A nanobody against an archaeal bacterial Pleckstrin homology domain-containing protein

The target is a bacterial Pleckstrin homology domain-containing protein from Archaea.

Target sequence: MDMGFFSKNDIRMEEDAFIFKSKYFSYEIPYTDIKDVKLRDDIDLGRMITGTSGALSHYGNFKNDDYGSYDVIFHVTAKLLIVLEFGEEKHVVFNMGNVESTKDFYKKLKGKARLL

Starting nanobody, numbered sequentially along the chain: QVQLVESGGGLVQAGGSLRLSCAASGRYFSPNIMGWFRQAQGKEREFVATINLYDGSTYYTNSVKGRFTISRDDATNTVYLQMNSLKPEDTAIYYCAARRYDFGAPLRSPSEVDYWGQGTQVTVSS

This is the structural model for those sequences.
Amino acid sequence: MDMGFFSKNDIRMEEDAFIFKSKYFSYEIPYTDIKDVKLRDDIDLGRMITGTSGALSHYGNFKNDDYGSYDVIFHVTAKLLIVLEFGEEKHVVFNMGNVESTKDFYKKLKGKARLL
Amino acid sequence: QVQLVESGGGLVQAGGSLRLSCAASGRYFSPNIMGWFRQAQGKEREFVATINLYDGSTYYTNSVKGRFTISRDDATNTVYLQMNSLKPEDTAIYYCAARRYDFGAPLRSPSEVDYWGQGTQVTVSS
């Protein structure tokens, strides 16, 4: 098995579901279960339960007052975040590493989830 | 959340082999760590083997090293426990166990398990 020299964070859209995976967690979220998708400039990250949190990026499980326990994959420098709500008040927060890619992903994801 | 279904238990003579399977299914997420615990009559559940599904690392309790092998099917959320050279002392209910998050340490304590299967009986006769 060749993992490459990059530990993979895997954020992508498949035909029927949103894929959201890291070293710490693994999600496959059907578009029909997505309740809301929002853009935010920042969030209160809160307390890290398990993960990696540094000057350049955060990924793992965190806890804050807004979302409770939630999972993240984002780069600090992009200054734009996607907040995805699914199922019963569950949240994940992420970006695509820069503002332009994050906006593009947001637009496509809303379309896939059939949100206005 | 996650459902775990074990299969493959049964009655076997000492020195024999059995292979246990555990299929995980769930809405939204897959566990990052899966494993096996066992409970002999009148005793506490004890750690047998675990596998980290992200990096493939495995851990075993001392009494099964060299005899038991935990493995997985990369295409599914299914793990296996191959049990060779079985001894009467291996008689127990075997439980599939899963943990949602990787906390950086092997899953070895029953109190750290997020999801349990219903268990499958393994009986090793003399």

All structures and outcomes here are computed predictions, and none has been tested at the bench.

The first design carries Y54T in the nanobody's CDR2, and it ranks worse than the starting sequence. The tyrosine lies against S22 and K23 of the target, whereas with threonine the complex cannot be modelled reliably. A short, branched side chain probably cannot cover the same surface as a ring. The starting sequence remains the incumbent, the best design so far and the parent of the next.

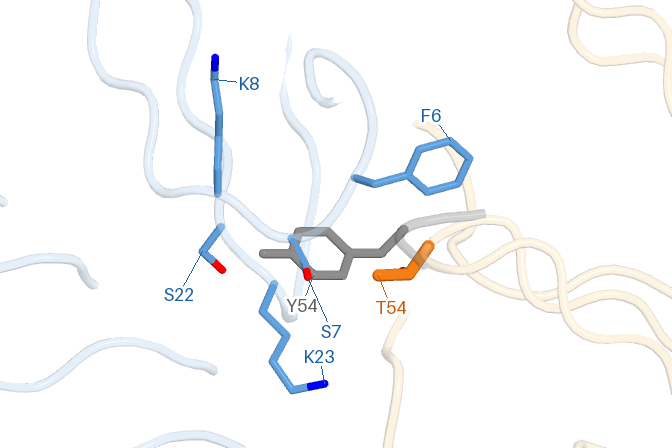
Y54T near target K8, S22 and K23, with the old side chain in gray, the new one in orange and target residues in blue. The close-ups each come from a single predicted structure, whose polar contacts are dashed; the text goes by what most predictions agree on, which may be fewer bonds.

Y54G, at the same position, underperforms badly in silico. Glycine leaves no side chain to meet target S22 and K23, and again no trustworthy binding mode emerges. Lost surface and a looser loop could both contribute, and the tyrosine stays.

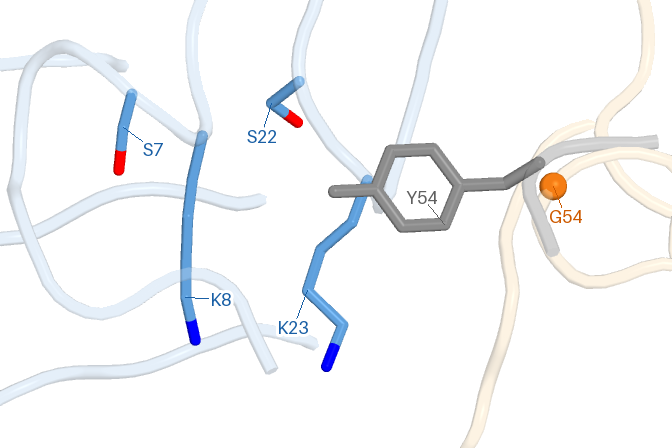
Y54G with target S7, K8, S22 and K23.

In CDR1, N32I is predicted to boost binding. The asparagine hydrogen-bonds to the backbone of target K23 and touches F25. Isoleucine gives up that bond but rests against both Y24 and F25, and the nanobody's D102 also comes into contact with target Y24. The likely explanation is that these aromatic residues are better served by a hydrophobic neighbor than by an amide. This design becomes the incumbent.

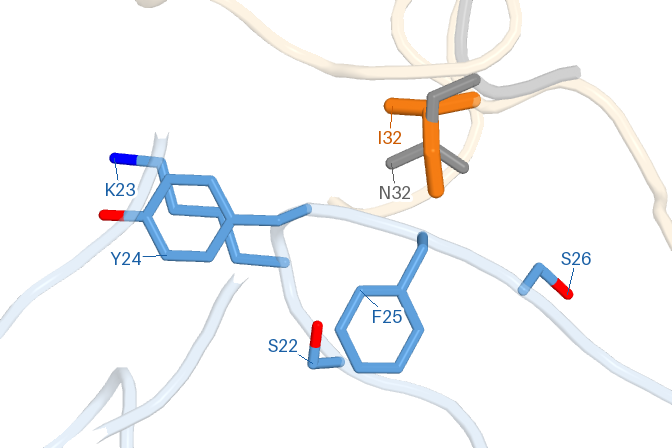
N32I beside the target stretch from S22 to S26.

Next comes D102N in CDR3, and predicted affinity is higher. The aspartate already leans on target Y24, pairs with it backbone to backbone, and makes a backbone hydrogen bond to T50. Asparagine preserves all of this and adds a hydrogen bond to the backbone of target K23. An amide can donate to a carbonyl where a carboxylate cannot, and shedding the charge may also make the residue easier to bury. The incumbent now carries I32 and N102.

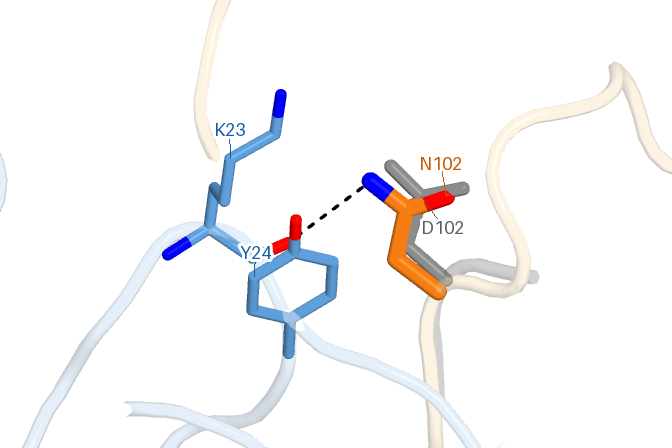
D102N with target K23 and Y24.

Y28I, in CDR1, is expected to hurt. The tyrosine spreads across target I29, P30, D33, F86, G87 and K90. Isoleucine retains the main-chain hydrogen bond with target E28 but otherwise meets only Y27 and F86. The neighboring nanobody residue R27 also loses its salt bridge to target D33, and a new contact between nanobody Y101 and target T50 does not make up the difference. Isoleucine seems too small for so broad a patch, and the incumbent stands.

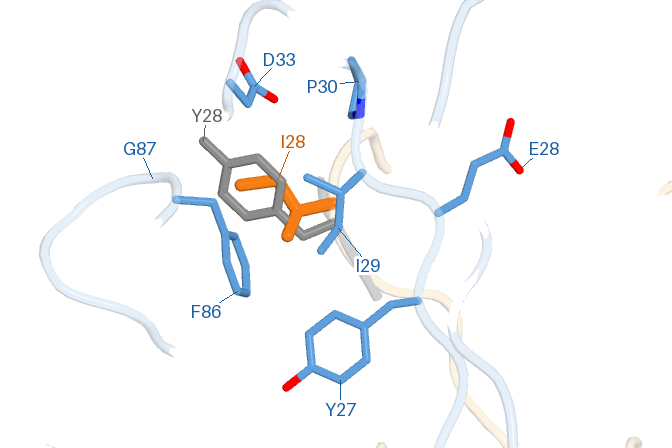
Y28I among target Y27, E28, I29, P30, D33, F86 and G87.

With I32S, the design ranks far worse than the incumbent. Isoleucine sits against target K23 and F25 in the incumbent's model, while serine offers only a hydrogen bond to the backbone of Y24. A small polar group appears to be a poor exchange for nonpolar bulk here, so I32 is retained.

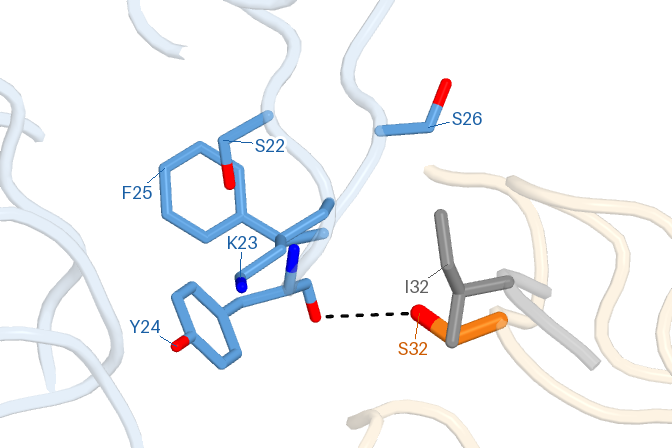
I32S alongside target S22, K23, Y24, F25 and S26.

The N102W design outperforms the incumbent in silico. Tryptophan forfeits the asparagine's hydrogen bond to the target K23 backbone and instead lies against both K23 and Y24, with the backbone bonds to Y24 and T50 intact. Nanobody Y28 also picks up a contact with target Y27. A broad indole suits an aromatic neighbor and the aliphatic stem of a lysine, and that coverage is plausibly worth more than the lost bond. The new incumbent has I32 and W102.

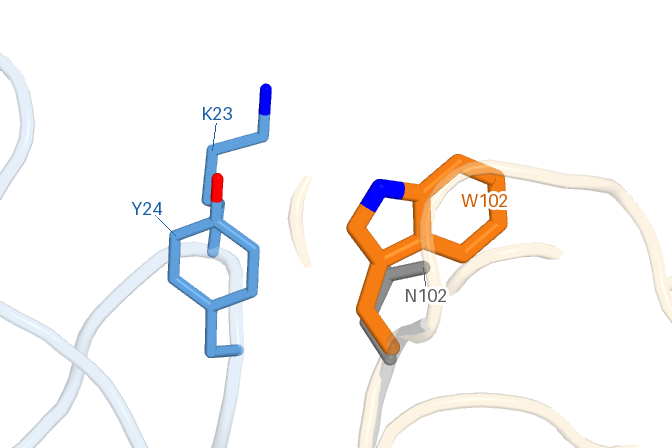
N102W with target K23 and Y24.

Y28M is predicted to diminish binding sharply. The tyrosine it replaces touches target Y27, P30, D33, F86, G87 and K90, and the methionine variant yields no dependable docking geometry. Taken with the isoleucine result, this suggests that hydrophobicity alone is not enough and that the site favors the breadth of tyrosine. Y28 is kept.

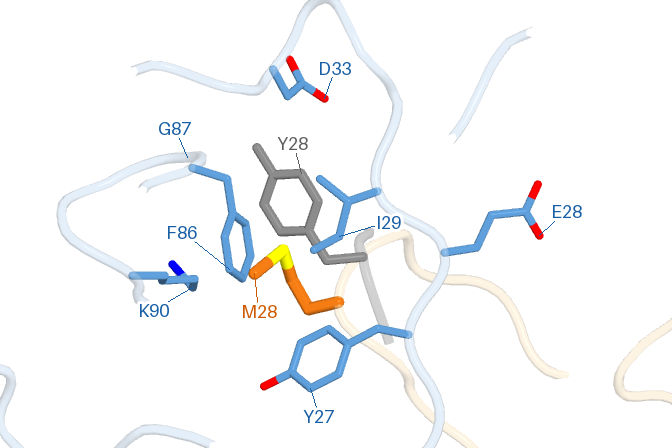
Y28M laid onto the earlier design's pose, near target Y27, E28, I29, D33, F86, G87 and K90.

For Y101F, in CDR3, predicted affinity is lower. The tyrosine contacts target F25, N61 and D71 and hydrogen-bonds to N61 and D71. Phenylalanine still reaches F25 and N61, but loses the hydrogen bonds and all contact with D71. The hydroxyl is the only chemical difference, so it probably helps a ring at this position sit beside those polar residues. The incumbent is unchanged.

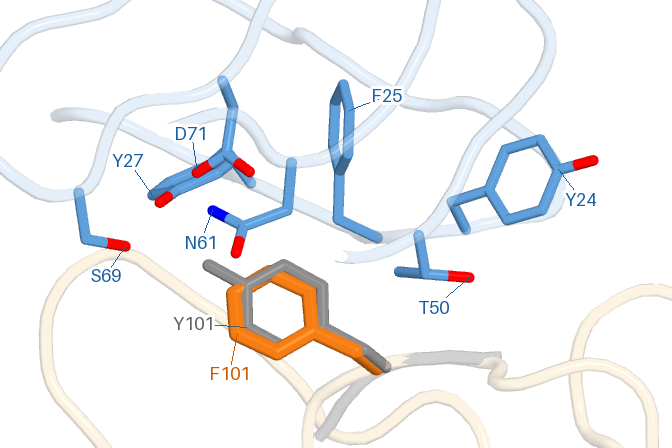
Y101F among target F25, Y27, T50, N61 and D71.

S30I, in CDR1, ranks about level with the incumbent. Serine and isoleucine make the same main-chain hydrogen bond with target S26, a strand residue, and the only loss is the contact between nanobody Y28 and target Y27. An interaction made through the backbone would explain why the side chain matters little. With nothing gained, the serine stays.

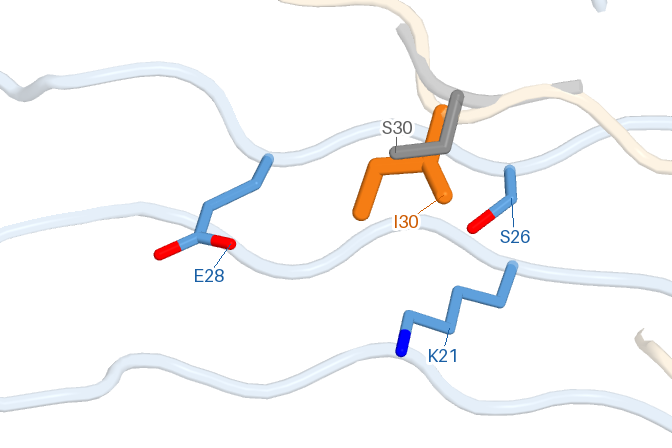
S30I near target K21, S26 and E28.

Y54F leaves predicted affinity essentially unchanged. In the incumbent, the tyrosine hydrogen-bonds to the backbone of target K8 as well as resting on S22 and K23. Phenylalanine loses the bond but touches K8, S22 and K23. Set beside threonine and glycine, this points to the ring as the useful part and the hydroxyl as dispensable. The substitution is not carried forward.

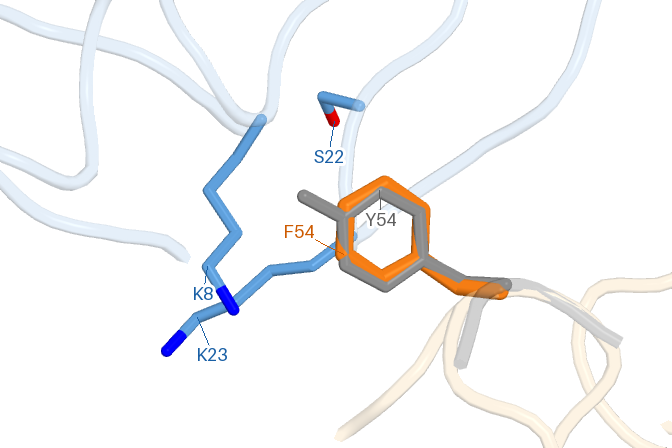
Y54F with target K8, S22 and K23.

W102G is expected to hurt a great deal. It removes the indole that covers target K23 and Y24, and the resulting complex is too uncertain to read contacts from. Glycine could in principle still form the backbone bonds to target Y24 and T50, so the side chain probably matters for covering the surface, steadying the loop, or both. Tryptophan remains in place.

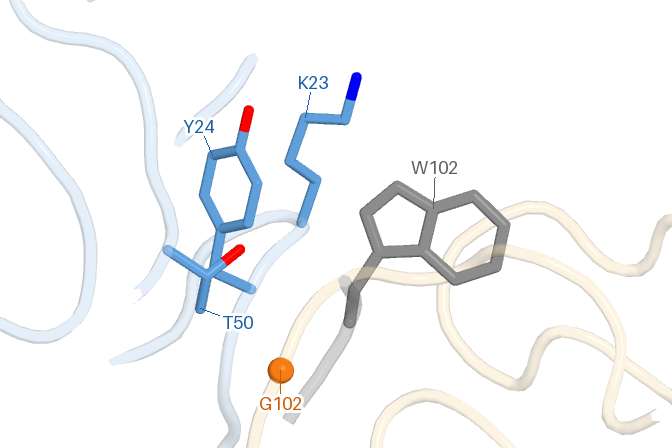
W102G laid onto the earlier design's pose, with target K23, Y24 and T50.

The Y54D design underperforms in silico. Aspartate stays in touch with target K23 but loses S22 and the hydrogen bond to the K8 backbone, and nanobody Y28 slips off target Y27. One might expect an acid to do well near lysines, yet no salt bridge appears in the model. This fits a preference for a ring at position 54, and the incumbent holds.

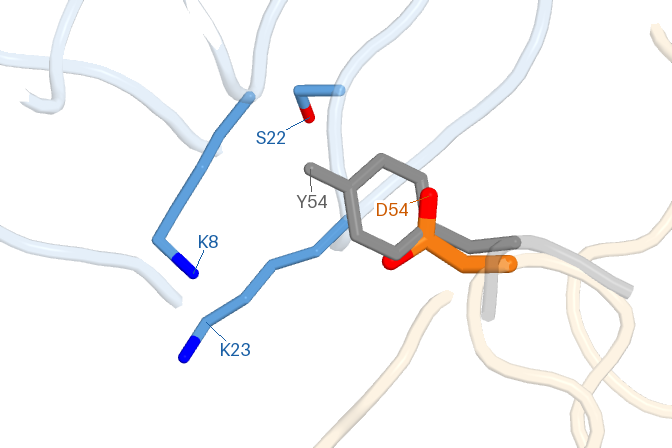
Y54D with target K8, S22 and K23.

F29P, in CDR1, ranks much worse. The phenylalanine rests against target Y27, and with proline the prediction settles on no credible arrangement. Besides removing an aromatic contact, proline restricts the backbone between nanobody residues 28 and 30, whose main chains pair with target E28 and S26. Either effect could be responsible, and F29 is kept.

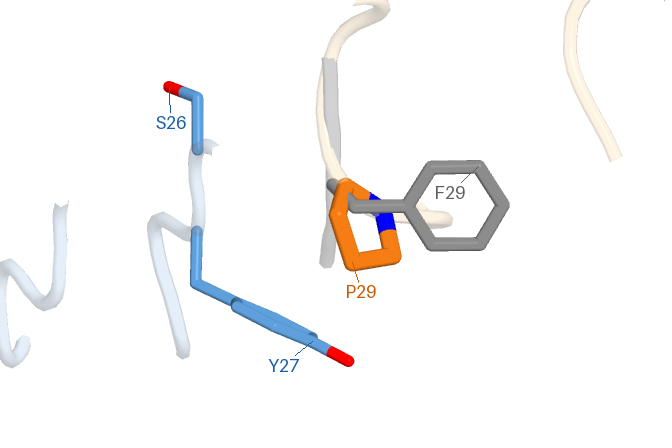
F29P laid onto the earlier design's pose, beside target S26 and Y27.

With Y101N, predicted affinity is far lower. Asparagine abandons the tyrosine's contacts with target F25, N61 and D71 and hydrogen-bonds to the backbone of Y24 instead, while nanobody Y28 loses touch with target Y27. The amide can form hydrogen bonds, but it seems too short and too polar to fill this site. The incumbent keeps its tyrosine.

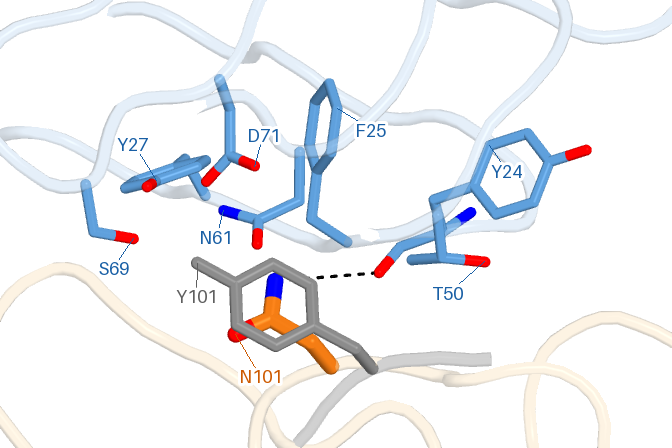
Y101N among target Y24, F25, T50, N61 and D71.

I32N restores the starting residue, now alongside W102, and is predicted to diminish binding greatly. Where isoleucine nestles against target K23, Y24 and F25, asparagine touches F25 and hydrogen-bonds to S26 and to the backbones of S22 and K23. The rest of the interface shifts too. Nanobody Y28 trades its contact with target Y27 for a hydrogen bond to D33, and nanobody F29 reaches target F86 and K90. Meanwhile, nanobody Y54 and W102 lose their backbone-mediated bonds to target K8 and T50, respectively. The added polar contacts evidently do not compensate, and I32 stays.

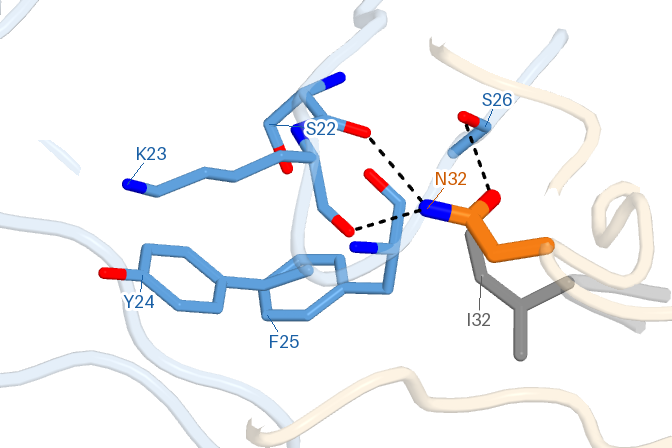
I32N beside the target stretch from S22 to S26.

R100V, in CDR3, ranks below the incumbent. The arginine hydrogen-bonds to target Y27, whereas valine only grazes Y24 and F25, and nanobody Y28 loses contact with target P30. Valine presumably lacks both the reach and the donor group for this role. Charge may matter too, since the arginine forms a salt bridge with target D71 in the starting model, though not in the incumbent's. R100 is retained.

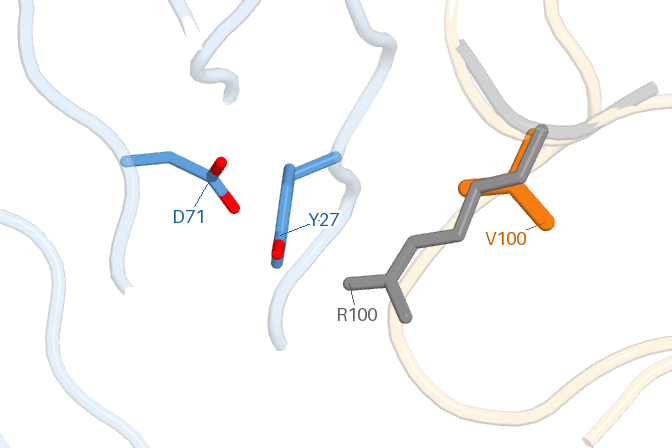
R100V with target Y27 and D71.

Y101L performs about as well as the incumbent in silico. Leucine contacts target T50 and N61, giving up F25, D71 and the tyrosine's hydrogen bonds, and nanobody Y28 loses target Y27 and P30. The contacts do not explain why this is tolerated when phenylalanine is not. Leucine may simply fit in a different way, but in any case the hydrogen bonds cannot be called essential. The incumbent is not displaced.

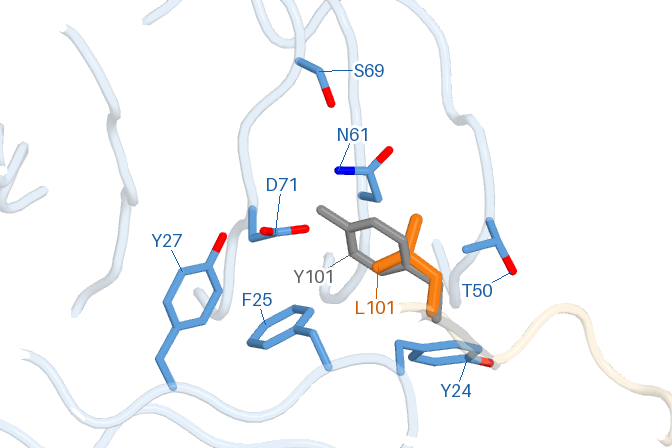
Y101L among target F25, Y27, T50, N61 and D71.

The best design overall is therefore the one that emerged with N102W. It differs from the start by N32I and D102W, the latter reached by way of asparagine. It ranks far better than the starting nanobody, and its interface is predicted with confidence.

Final sequence: QVQLVESGGGLVQAGGSLRLSCAASGRYFSPIIMGWFRQAQGKEREFVATINLYDGSTYYTNSVKGRFTISRDDATNTVYLQMNSLKPEDTAIYYCAARRYWFGAPLRSPSEVDYWGQGTQVTVSS

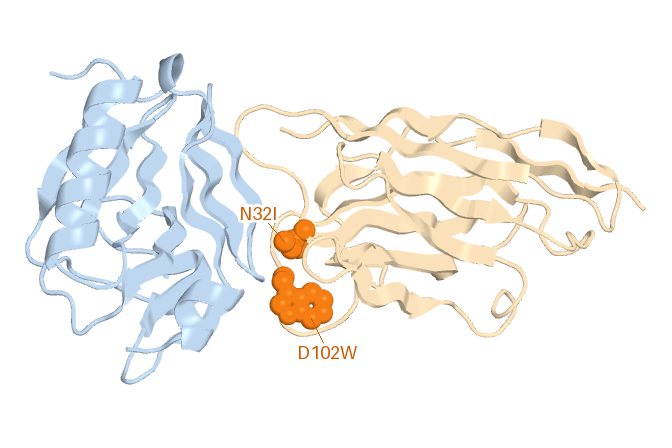
The whole final complex, with the target in pale blue, the nanobody in pale orange and the side chains that differ from the start as orange spheres.

What the predictions favor against this target is broad, largely nonpolar coverage of its K23, Y24 and F25, supported by main-chain hydrogen bonds to its Y24, S26, E28 and T50. On the nanobody, that means a hydrophobic residue such as isoleucine at 32, a large aromatic such as tryptophan at 102, and a ring at 54, where tyrosine and phenylalanine serve about equally. Position 28 favors tyrosine, spanning target P30, D33, F86, G87 and K90. Position 101, beside target N61, accepts tyrosine or leucine, but does worse with phenylalanine and far worse with asparagine. Arginine at 100 and phenylalanine at 29, both meeting target Y27, beat the one alternative tried at each, while position 30 works through its backbone and takes serine or isoleucine. The nanobody's R27 salt bridge to target D33 and its F103 contact with target T50 are present in the final model, but neither residue is varied.

The models argue against small polar residues at 32, glycine at 54 or 102, threonine or aspartate at 54, isoleucine or methionine at 28, valine at 100, and proline at 29. They also caution against judging a design by its hydrogen bonds alone, since both substitutions in the best design replace an asparagine that bonds to the target K23 backbone with a side chain that offers more nonpolar surface.